# Reshaping a nanobody against a thioredoxin family protein

The target is a thioredoxin family protein from Alphaproteobacteria: MIKTFAFLFLSCVAQPAVADRILLMAEEEGCYWCDQWTFEIGAIYSKTTEGQSAPLKRYDLHAGPPPDITLAMPVNFTPTFMLIQDGVEVGRIEGYPGSNFFWGLLDQLIQQAPAVISSEG

The starting nanobody, numbered sequentially along its chain: QVQLVETGGGLVQAGGSLRLSCAASGRTISDYNMAWFRQAPGTEREFVALILVNGNAFYADSVKGRFVISRDNDKNMAYLQMNSLKSEDTAIYYCGAGPARRIRFPGSPSSYDYWGQGTQVTVSS

In silico complex, binder last:
């Protein structure tokens, strides 16, 4: 009487670390300044230190923000960029003030936010 | 409520220097972006310089390389060092404070909630 225990090893594919921080962009169709941001910044954003620290997530203003996100106040401008830490807004840039101001303002929001425990794995 | 008081204005010859000070009271400026604007007679308030809470600074093209904005959070002060002054720098200079966590048009006066009464700078040729 032979009892064969087949133990199925479920390969755990290592999931990439989920960033605790995102840059949430409210946009809408026909938004001139959303298009300007996308042209000037959007194409390179993911390659920057800022973009790696706060990956971009876009949403259509009229569809509402992603679930499980708490905004500090209503969104009344497009584009509006909100720094989200652990599902909670910690700061925002209302409108696109041009590339020079945008990077400096975003850097301040990131530096003022609670520390992110980054993990590679 | 933040109160802001500018000092250090005056009369100076072209090519000279002045240092403006902005003393804040009521609250610490550690949560505020600080800016200098100026207004000549018959014009709108014009952006001069901005310093963020983290120390990053921005300047109008007309003053780049000549003016330096700084802040000292421990003393609750912001400063504008003005070098190589020109007659077109003649204006009333205003210190403004705006929230660091909700930022709109940073070159616009509407982005700043608190203002001083201003200090006159006059540059003679």
């Amino acid at each position: 009487m032979i009892k064969t225990f087949a133990f199925l090893f479920l390969s755990c594919v290592a999931q990439p670390a989920v960033a605790d921080r995102i840059l949430l962009m409210a946009e809408e169709e026909g938004c001139y300044w959303c298009d300007q941001w996308t042209f000037e910044i959007g194409a390179i954003y993911s390659k920057t230190t800022e973009g790696q620290s706060a990956p971009l997530k876009r949403y259509d203003l009229h569809a509402g923000p992603p679930p499980d996100i708490t905004l500090a106040m209503p969104v009344n401008f497009t584009p509006t960029f909100m720094l989200i830490q652990d599902g909670v807004e910690v700061g925002r840039i209302e409108g696109y003030p041009g590339s020079n101001f945008f990077w400096g303002l975003l850097d301040q929001l990131i530096q003022q936010a609670p520390a992110v425990i980054s993990s590679e794995g | 409520q933040v109160q802001l008081v500018e000092t250090g204005g005056g009369l100076v010859q072209a090519g000279g220097s002045l240092r403006l000070s902005c003393a804040a009271s009521g609250r610490t400026i550690s949560d505020y972006n600080m800016a200098w604007f100026r207004q000549a007679p018959g014009t709108e308030r014009e952006f001069v310089a901005l310093i963020l809470v983290n120390g990053n600074a921005f300047y109008a093209d007309s003053v780049k390389g000549r003016f330096v904005i700084s802040r000292d959070n421990d003393k609750n002060m912001a400063y504008l060092q003005m070098n190589s002054l020109k007659s077109e720098d003649t204006a009333i200079y205003y210190c403004g404070a705006g929230p660091a966590r909700r930022i709109r048009f940073p070159g616009s006066p509407s982005s700043y909630d608190y203002w001083g009464q201003g200090t006159q700078v006059t540059v003679s040729s």

All structures and outcomes here are computational predictions, with each effect on binding computed rather than measured in an experiment.

## The target's helix and strand

What does L50T do to the starting design? The binder's L50, in CDR2, rests against F101 on a target helix.

Result: The mutant scores far below the starting design, and L50 stays. No reliable binding pose emerges, so the threonine's contacts are unknown. A short, polar side chain is probably a poor substitute for leucine against an aromatic ring.

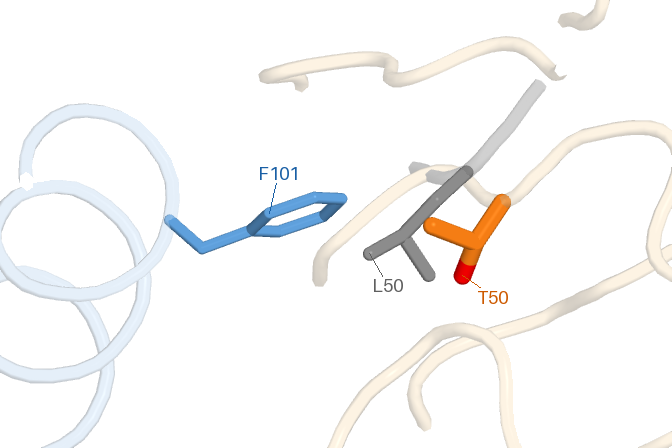
L50T near the target's F101, with the old side chain in gray, the new one in orange and target residues in blue. Dashes in these pictures mark polar contacts in a single prediction; the text goes by what most predictions agree on, which may be fewer bonds.

How does I103S fare in CDR3? The binder's I103 hydrogen bonds, backbone to backbone, with R92 and E94 on a target strand, while its side chain touches the target's L105.

Result: It scores far above the starting design and becomes the working design. Serine keeps the same contacts, and the binder's A100 loses a backbone hydrogen bond to the target's Q108. A smaller side chain may let the loop settle more easily, but the contacts do not explain the gain.

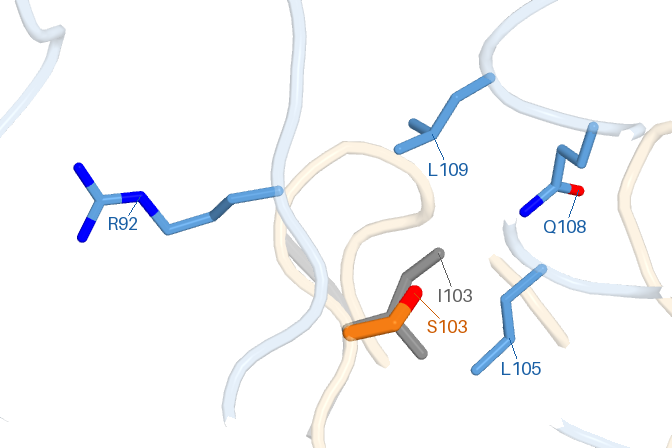
I103S with the target's R92, L105, Q108 and L109.

What happens with V53T+G107P? In CDR2, the backbone of V53 hydrogen bonds to the target's Q108. In CDR3, G107 only grazes the target's F101.

Result: The pair scores above the working design, and both mutations are carried forward. T53 keeps the backbone bond, nestles against Q108 and hydrogen bonds to it through its hydroxyl, while P107 makes no lasting target contact. Nearby, the binder's L52 and N56 take over from its F47 at the target's F101, and its N54 switches from the target's Q111 to the backbone of G104. Threonine offers valine's shape with a polar group, and proline may stiffen the loop, but their contributions cannot be separated.

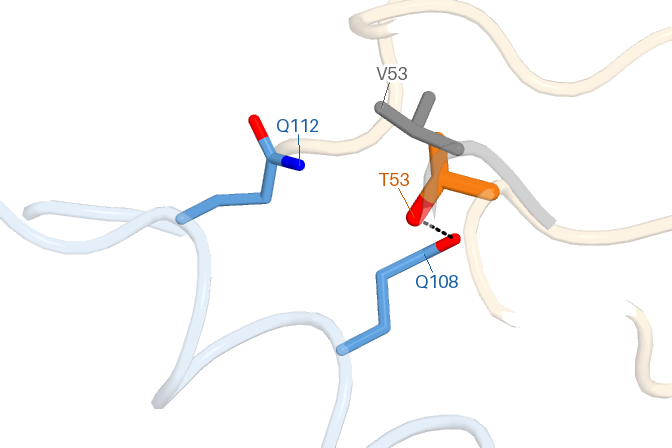
V53T with the target's Q108 and Q112.

## Around the target's F101

Can histidine stand in for phenylalanine in F105H? The binder's F105, in CDR3, lies against the target's P97, F101 and L105 and shares a backbone hydrogen bond with E94.

Result: The mutant scores about level with the working design, which keeps F105. Histidine holds only the P97 contact. Gains elsewhere may compensate, including the binder's F47 returning to the target's F101 and its N54 to Q111.

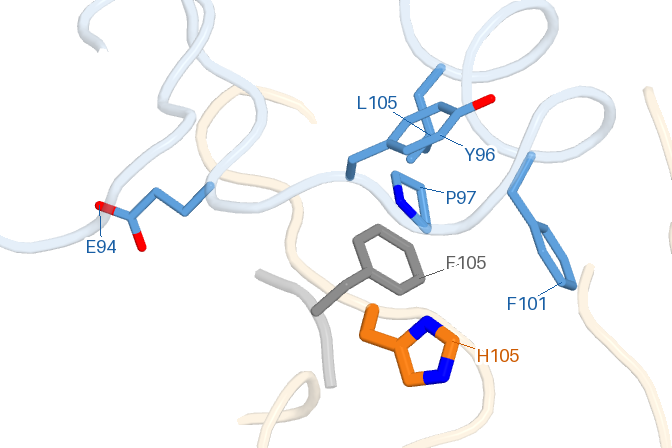
F105H among the target's E94, Y96, P97, F101 and L105.

What about a negative charge in CDR2, through N56D? The binder's N56 leans on the target's F101.

Result: There is little change, and N56 remains. Aspartate just brushes the target's F101 and G104, and the binder's N54 loses its bond to the G104 backbone. Neither weakened contact appears essential.

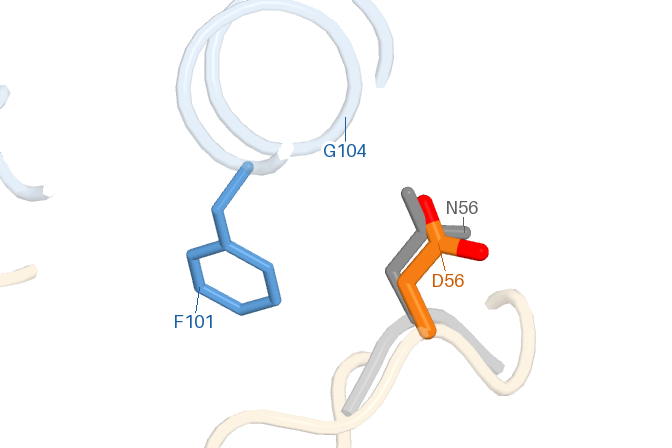
N56D beside the target's F101 and G104.

## Both loops and their neighbors

How does L52F+R102S compare? In CDR2, L52 touches the target's F101, L105 and Q108. In CDR3, R102 lies along the target's M73 and R92 and forms a salt bridge with E94.

Result: This mutant falls far below the working design and is dropped. F52 touches only the target's L105, while S102 scarcely reaches M73 and R92 and has no salt bridge. The binder's N56 and F105 also leave the target's F101. The ring may fit the helix poorly, and serine lacks arginine's reach and charge, so either could be responsible.

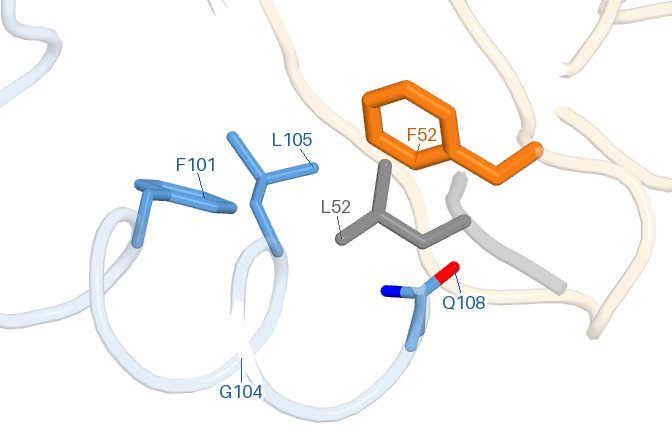
L52F against the target's F101, G104, L105 and Q108.

What comes of N54S+R104F? The binder's N54, in CDR2, hydrogen bonds to the backbone of the target's G104. The binder's R104, in CDR3, rests on the target's F77 and E94.

Result: The pair scores far below the working design, and neither mutation is kept. S54 loses the bond and only skims the target's Q108, while F104 touches the same residues that arginine does. Removing a positive charge beside the acidic E94 could be costly, though this mutant does not isolate that effect.

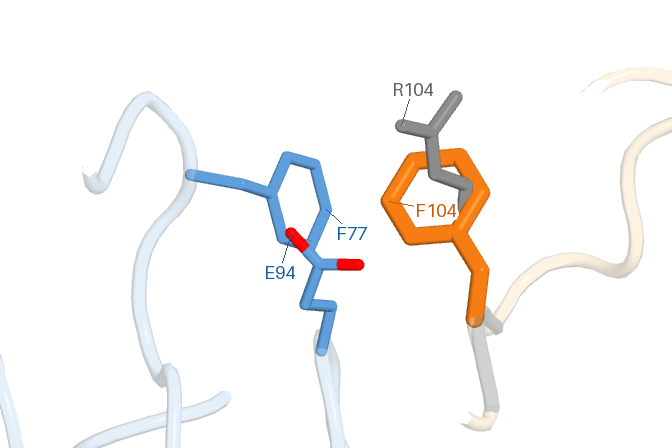
R104F with the target's F77 and E94.

What if S103G removes a CDR3 side chain altogether? At this point, the binder's S103 contacts the target through backbone hydrogen bonds with R92 and E94.

Result: Glycine scores far below the working design, so serine stays. The backbone bonds survive, but CDR2 loosens: L52 leaves the target's F101, T53 sits less snugly against Q108, and N54 loses its bond to G104. Glycine's flexibility may unsettle the way both loops meet the target.

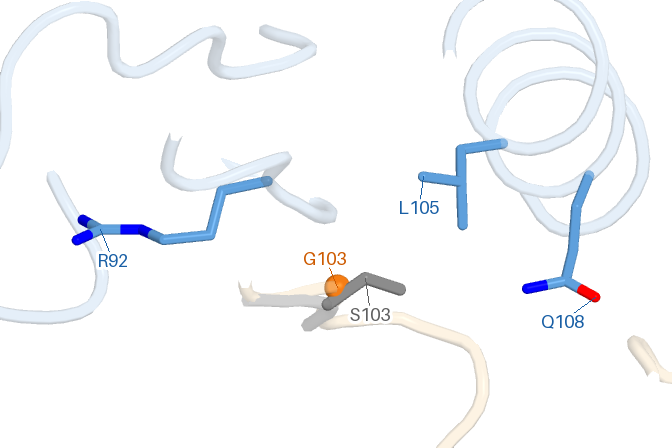
S103G near the target's R92, L105 and Q108.

What does N54T do on its own? It replaces the CDR2 asparagine that hydrogen bonds to the backbone of the target's G104.

Result: The mutant and the working design score much the same, and N54 is retained. Threonine gives up the bond and settles against the target's Q108. The bond therefore looks replaceable, which casts some suspicion on R104F in the earlier pair, although serine need not behave like threonine.

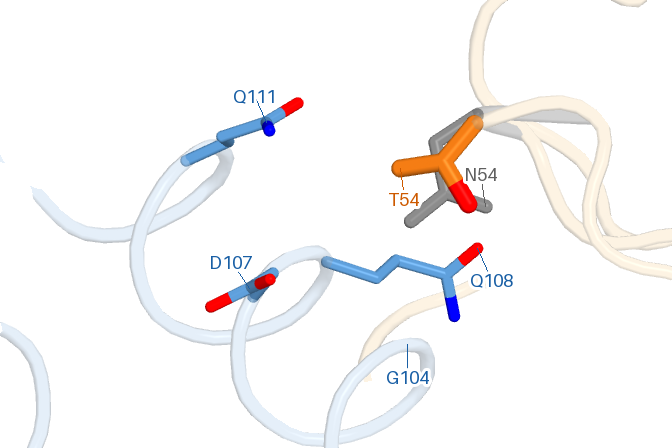
N54T with the target's G104, D107, Q108 and Q111.

How does a large aromatic side chain fare in S103Y? The binder's S103 pairs its backbone with the target's R92 and E94.

Result: Tyrosine lands far below the working design and is discarded. It keeps the pairing, reaches the target's I93, L105 and L109, and hydrogen bonds to Q108. Meanwhile, the binder's N33 loses its bond to Q108, its N54 lets go of G104, and its N56 leaves F101. The ring seems to make its own contacts at its neighbors' expense.

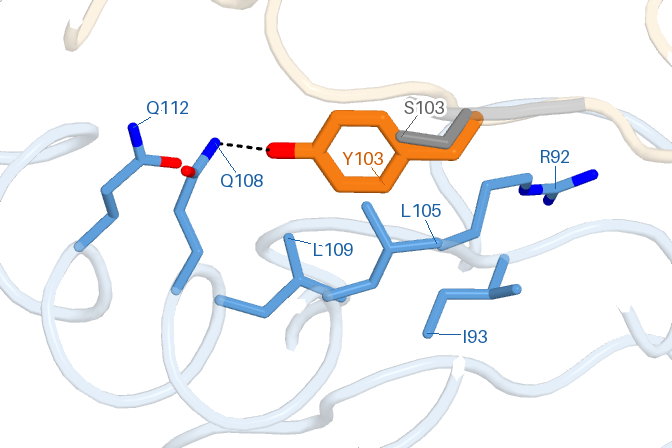
S103Y among the target's R92, I93, L105, Q108, L109 and Q112.

## CDR2 along the helix

Does threonine suit the helix face in L52T? The binder's L52 spans the target's F101, L105 and Q108.

Result: It scores below the working design, leaving L52 in place. Threonine still touches the target's F101 and Q108 but misses L105, and the binder's T53 and A100 each lose some contact with Q108. A shorter, more polar side chain probably covers this greasy patch less well.

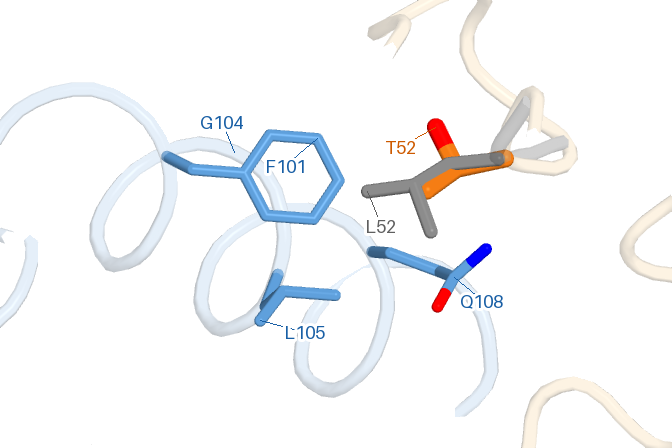
L52T with the target's F101, G104, L105 and Q108.

What does extra bulk do in A57L? The binder's A57, in CDR2, makes only glancing contact with the target's F101.

Result: The mutant comes in below the working design and is set aside. Leucine makes no more contact than alanine, and the binder's N33, in CDR1, loses its bond to the target's Q108. The bulk may nudge neighboring loops, but the link is unclear.

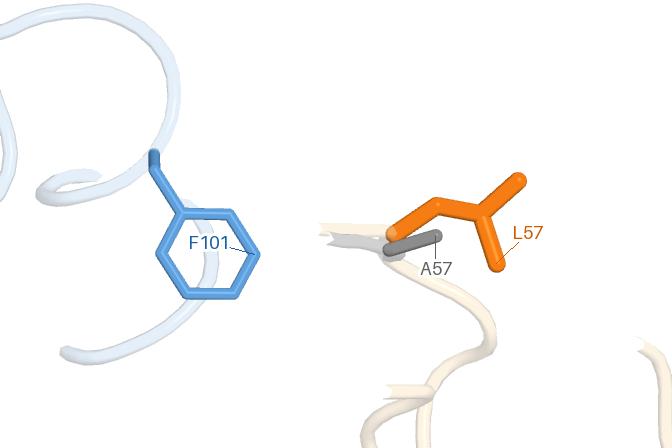
A57L near the target's F101.

## Between strand and helix

How does R101W change things? The binder's R101, in CDR3, now contacts the target through a backbone hydrogen bond with R92.

Result: Tryptophan scores on a par with the working design and is not adopted. It preserves the bond and lies against the target's M73 and G91, while the binder's R104 comes away from the target's F77. The gain and loss may cancel, and the positive charge at this position seems dispensable.

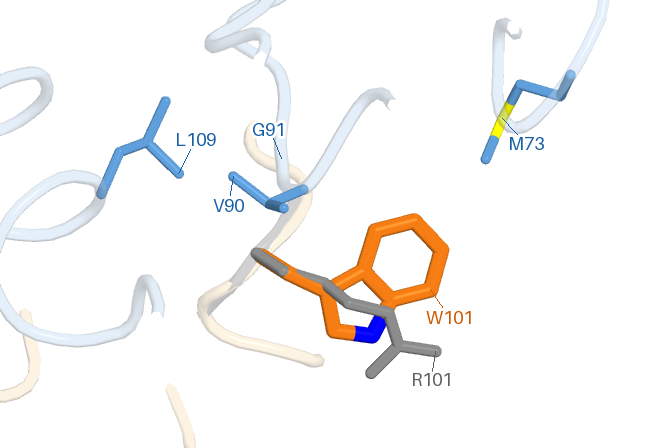
R101W with the target's M73, V90, G91 and L109.

What happens when S103Y+F105L changes CDR3 in two places? The binder's S103 has backbone bonds to the target's R92 and E94. Its F105 has one to E94 and also touches the target's P97, F101 and L105.

Result: The combination scores far below the working design and is not kept. The backbone bonds persist, and tyrosine touches the target's L105. The new leucine retains P97 and L105 but misses the target's F101, as do the binder's L52 and N56. S103Y alone also carries a large penalty, so F105L offers no rescue and its own effect is unknown.

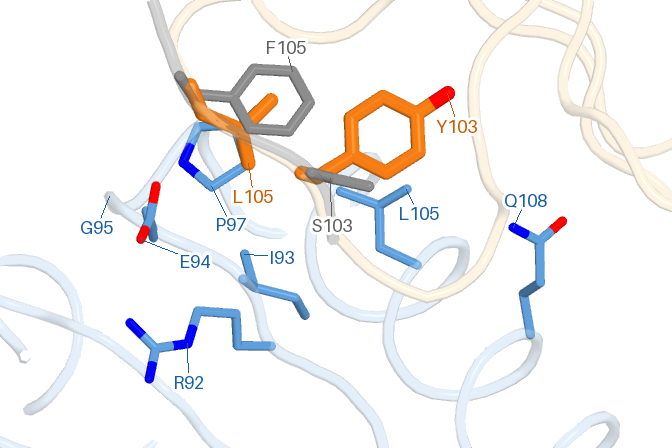
S103Y+F105L with the target's R92, I93, E94, G95, P97, L105 and Q108.

How does the helix respond to an acid, with L52D? The binder's L52 covers the target's F101, L105 and Q108.

Result: Aspartate scores below the working design, and leucine stays. Only the Q108 contact survives at this position, and the binder's N54 shifts from the target's G104 to Q111. A carboxylate is likely a poor match for the nonpolar surface that leucine covers.

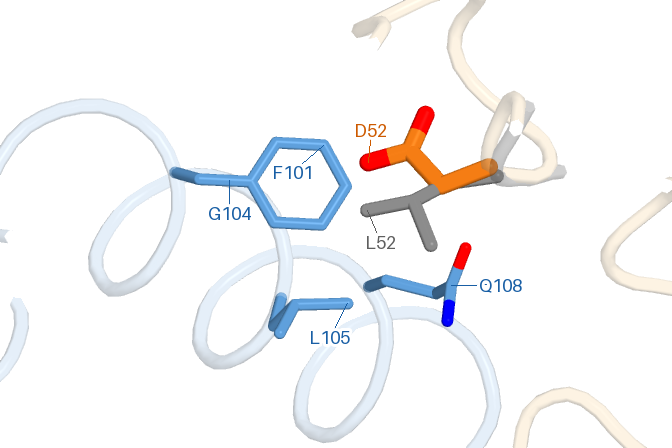
L52D beside the target's F101, G104, L105 and Q108.

What does an aliphatic side chain bring in R101L? The binder's R101 shares a backbone bond with the target's R92, and its side chain has no steady partner.

Result: This mutant scores above the working design and replaces it. Leucine keeps the bond and tucks against the target's Q112, while the binder's S30, in CDR1, gains a backbone hydrogen bond to Q112. Since tryptophan gives no gain, the benefit probably comes from leucine's fit against the helix more than from losing the charge.

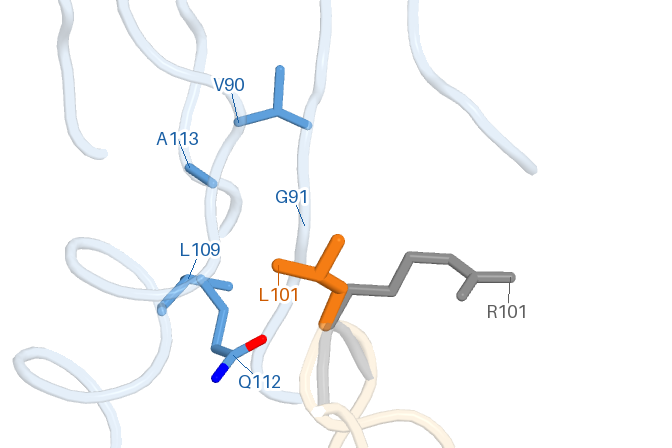
R101L with the target's V90, G91, L109, Q112 and A113.

Can a neutral amide serve in L52N? In the new working design, the binder's L52 touches the target's F101, G104, L105 and Q108.

Result: The score drops below that of the working design, which keeps L52. Asparagine touches Q108 and hydrogen bonds to the target's G104 backbone, but the binder's N54 loses its own bond there and its S30 releases Q112. As with threonine and aspartate, lost nonpolar contact is the likely cost.

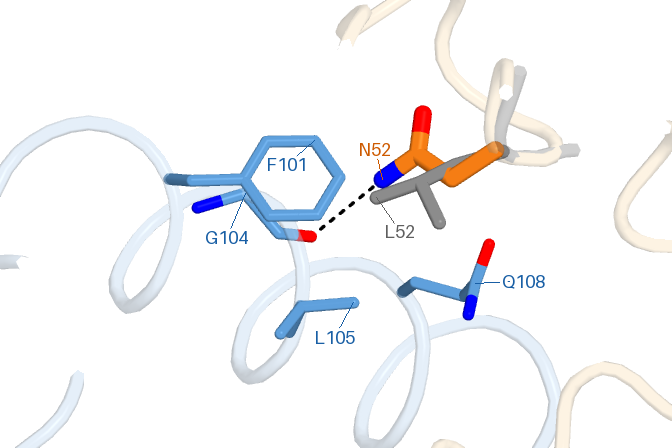
L52N with the target's F101, G104, L105 and Q108.

What if S103I restores the original CDR3 residue? The binder's S103 still pairs its backbone with the target's R92 and E94.

Result: The mutant scores roughly even with the working design, so serine is retained. Isoleucine keeps the pairing and touches the target's I93 and L105, while the binder's S30 loses Q112 and its R102 leaves R92. Serine's large early advantage apparently depends on the surrounding sequence, which has since changed.

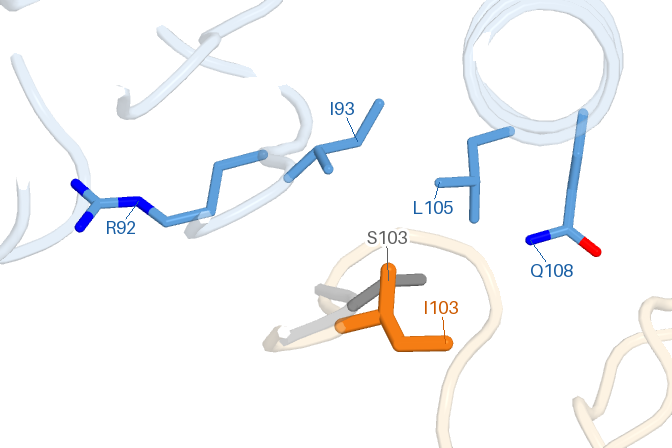
S103I with the target's R92, I93, L105 and Q108.

## The whole interface

The best design carries V53T+R101L+I103S+G107P and scores far above the start, with a confidently predicted interface.

Its sequence is: QVQLVETGGGLVQAGGSLRLSCAASGRTISDYNMAWFRQAPGTEREFVALILTNGNAFYADSVKGRFVISRDNDKNMAYLQMNSLKSEDTAIYYCGAGPALRSRFPPSPSSYDYWGQGTQVTVSS

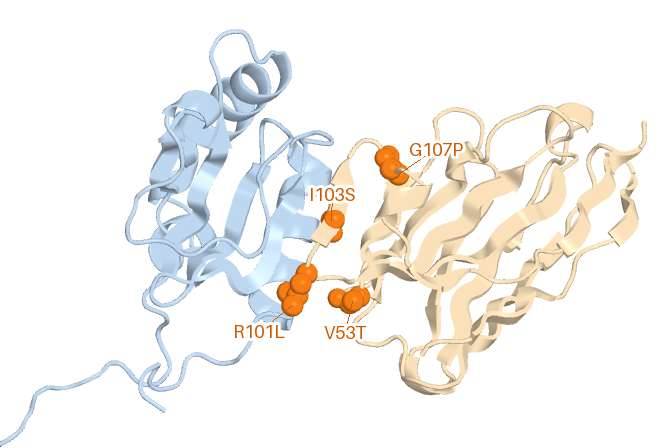
The final complex, with the target in pale blue, the binder in pale orange and the side chains that differ from the start as orange spheres.

The predictions favor a binder that covers the nonpolar helix face around the target's F101 and L105 while pairing its CDR3 backbone with the strand at R92 and E94. On the helix, they favor leucine at binder positions 50 and 52, with F105 alongside, although histidine is tolerated there. The binder's N33, T53 and A100 hydrogen bond to the target's Q108, and leucine at binder position 101 fits against Q112.

Along the strand, the predictions favor keeping the binder's R102 and R104 near the target's E94, though each is changed only as part of a pair. Binder position 103 suits serine, or isoleucine in the final context, while positions 54 and 56 allow some polar substitutions. The changes to avoid, by these calculations, are threonine at binder position 50, short polar or acidic side chains at 52, leucine's bulk at 57, and glycine or tyrosine at 103.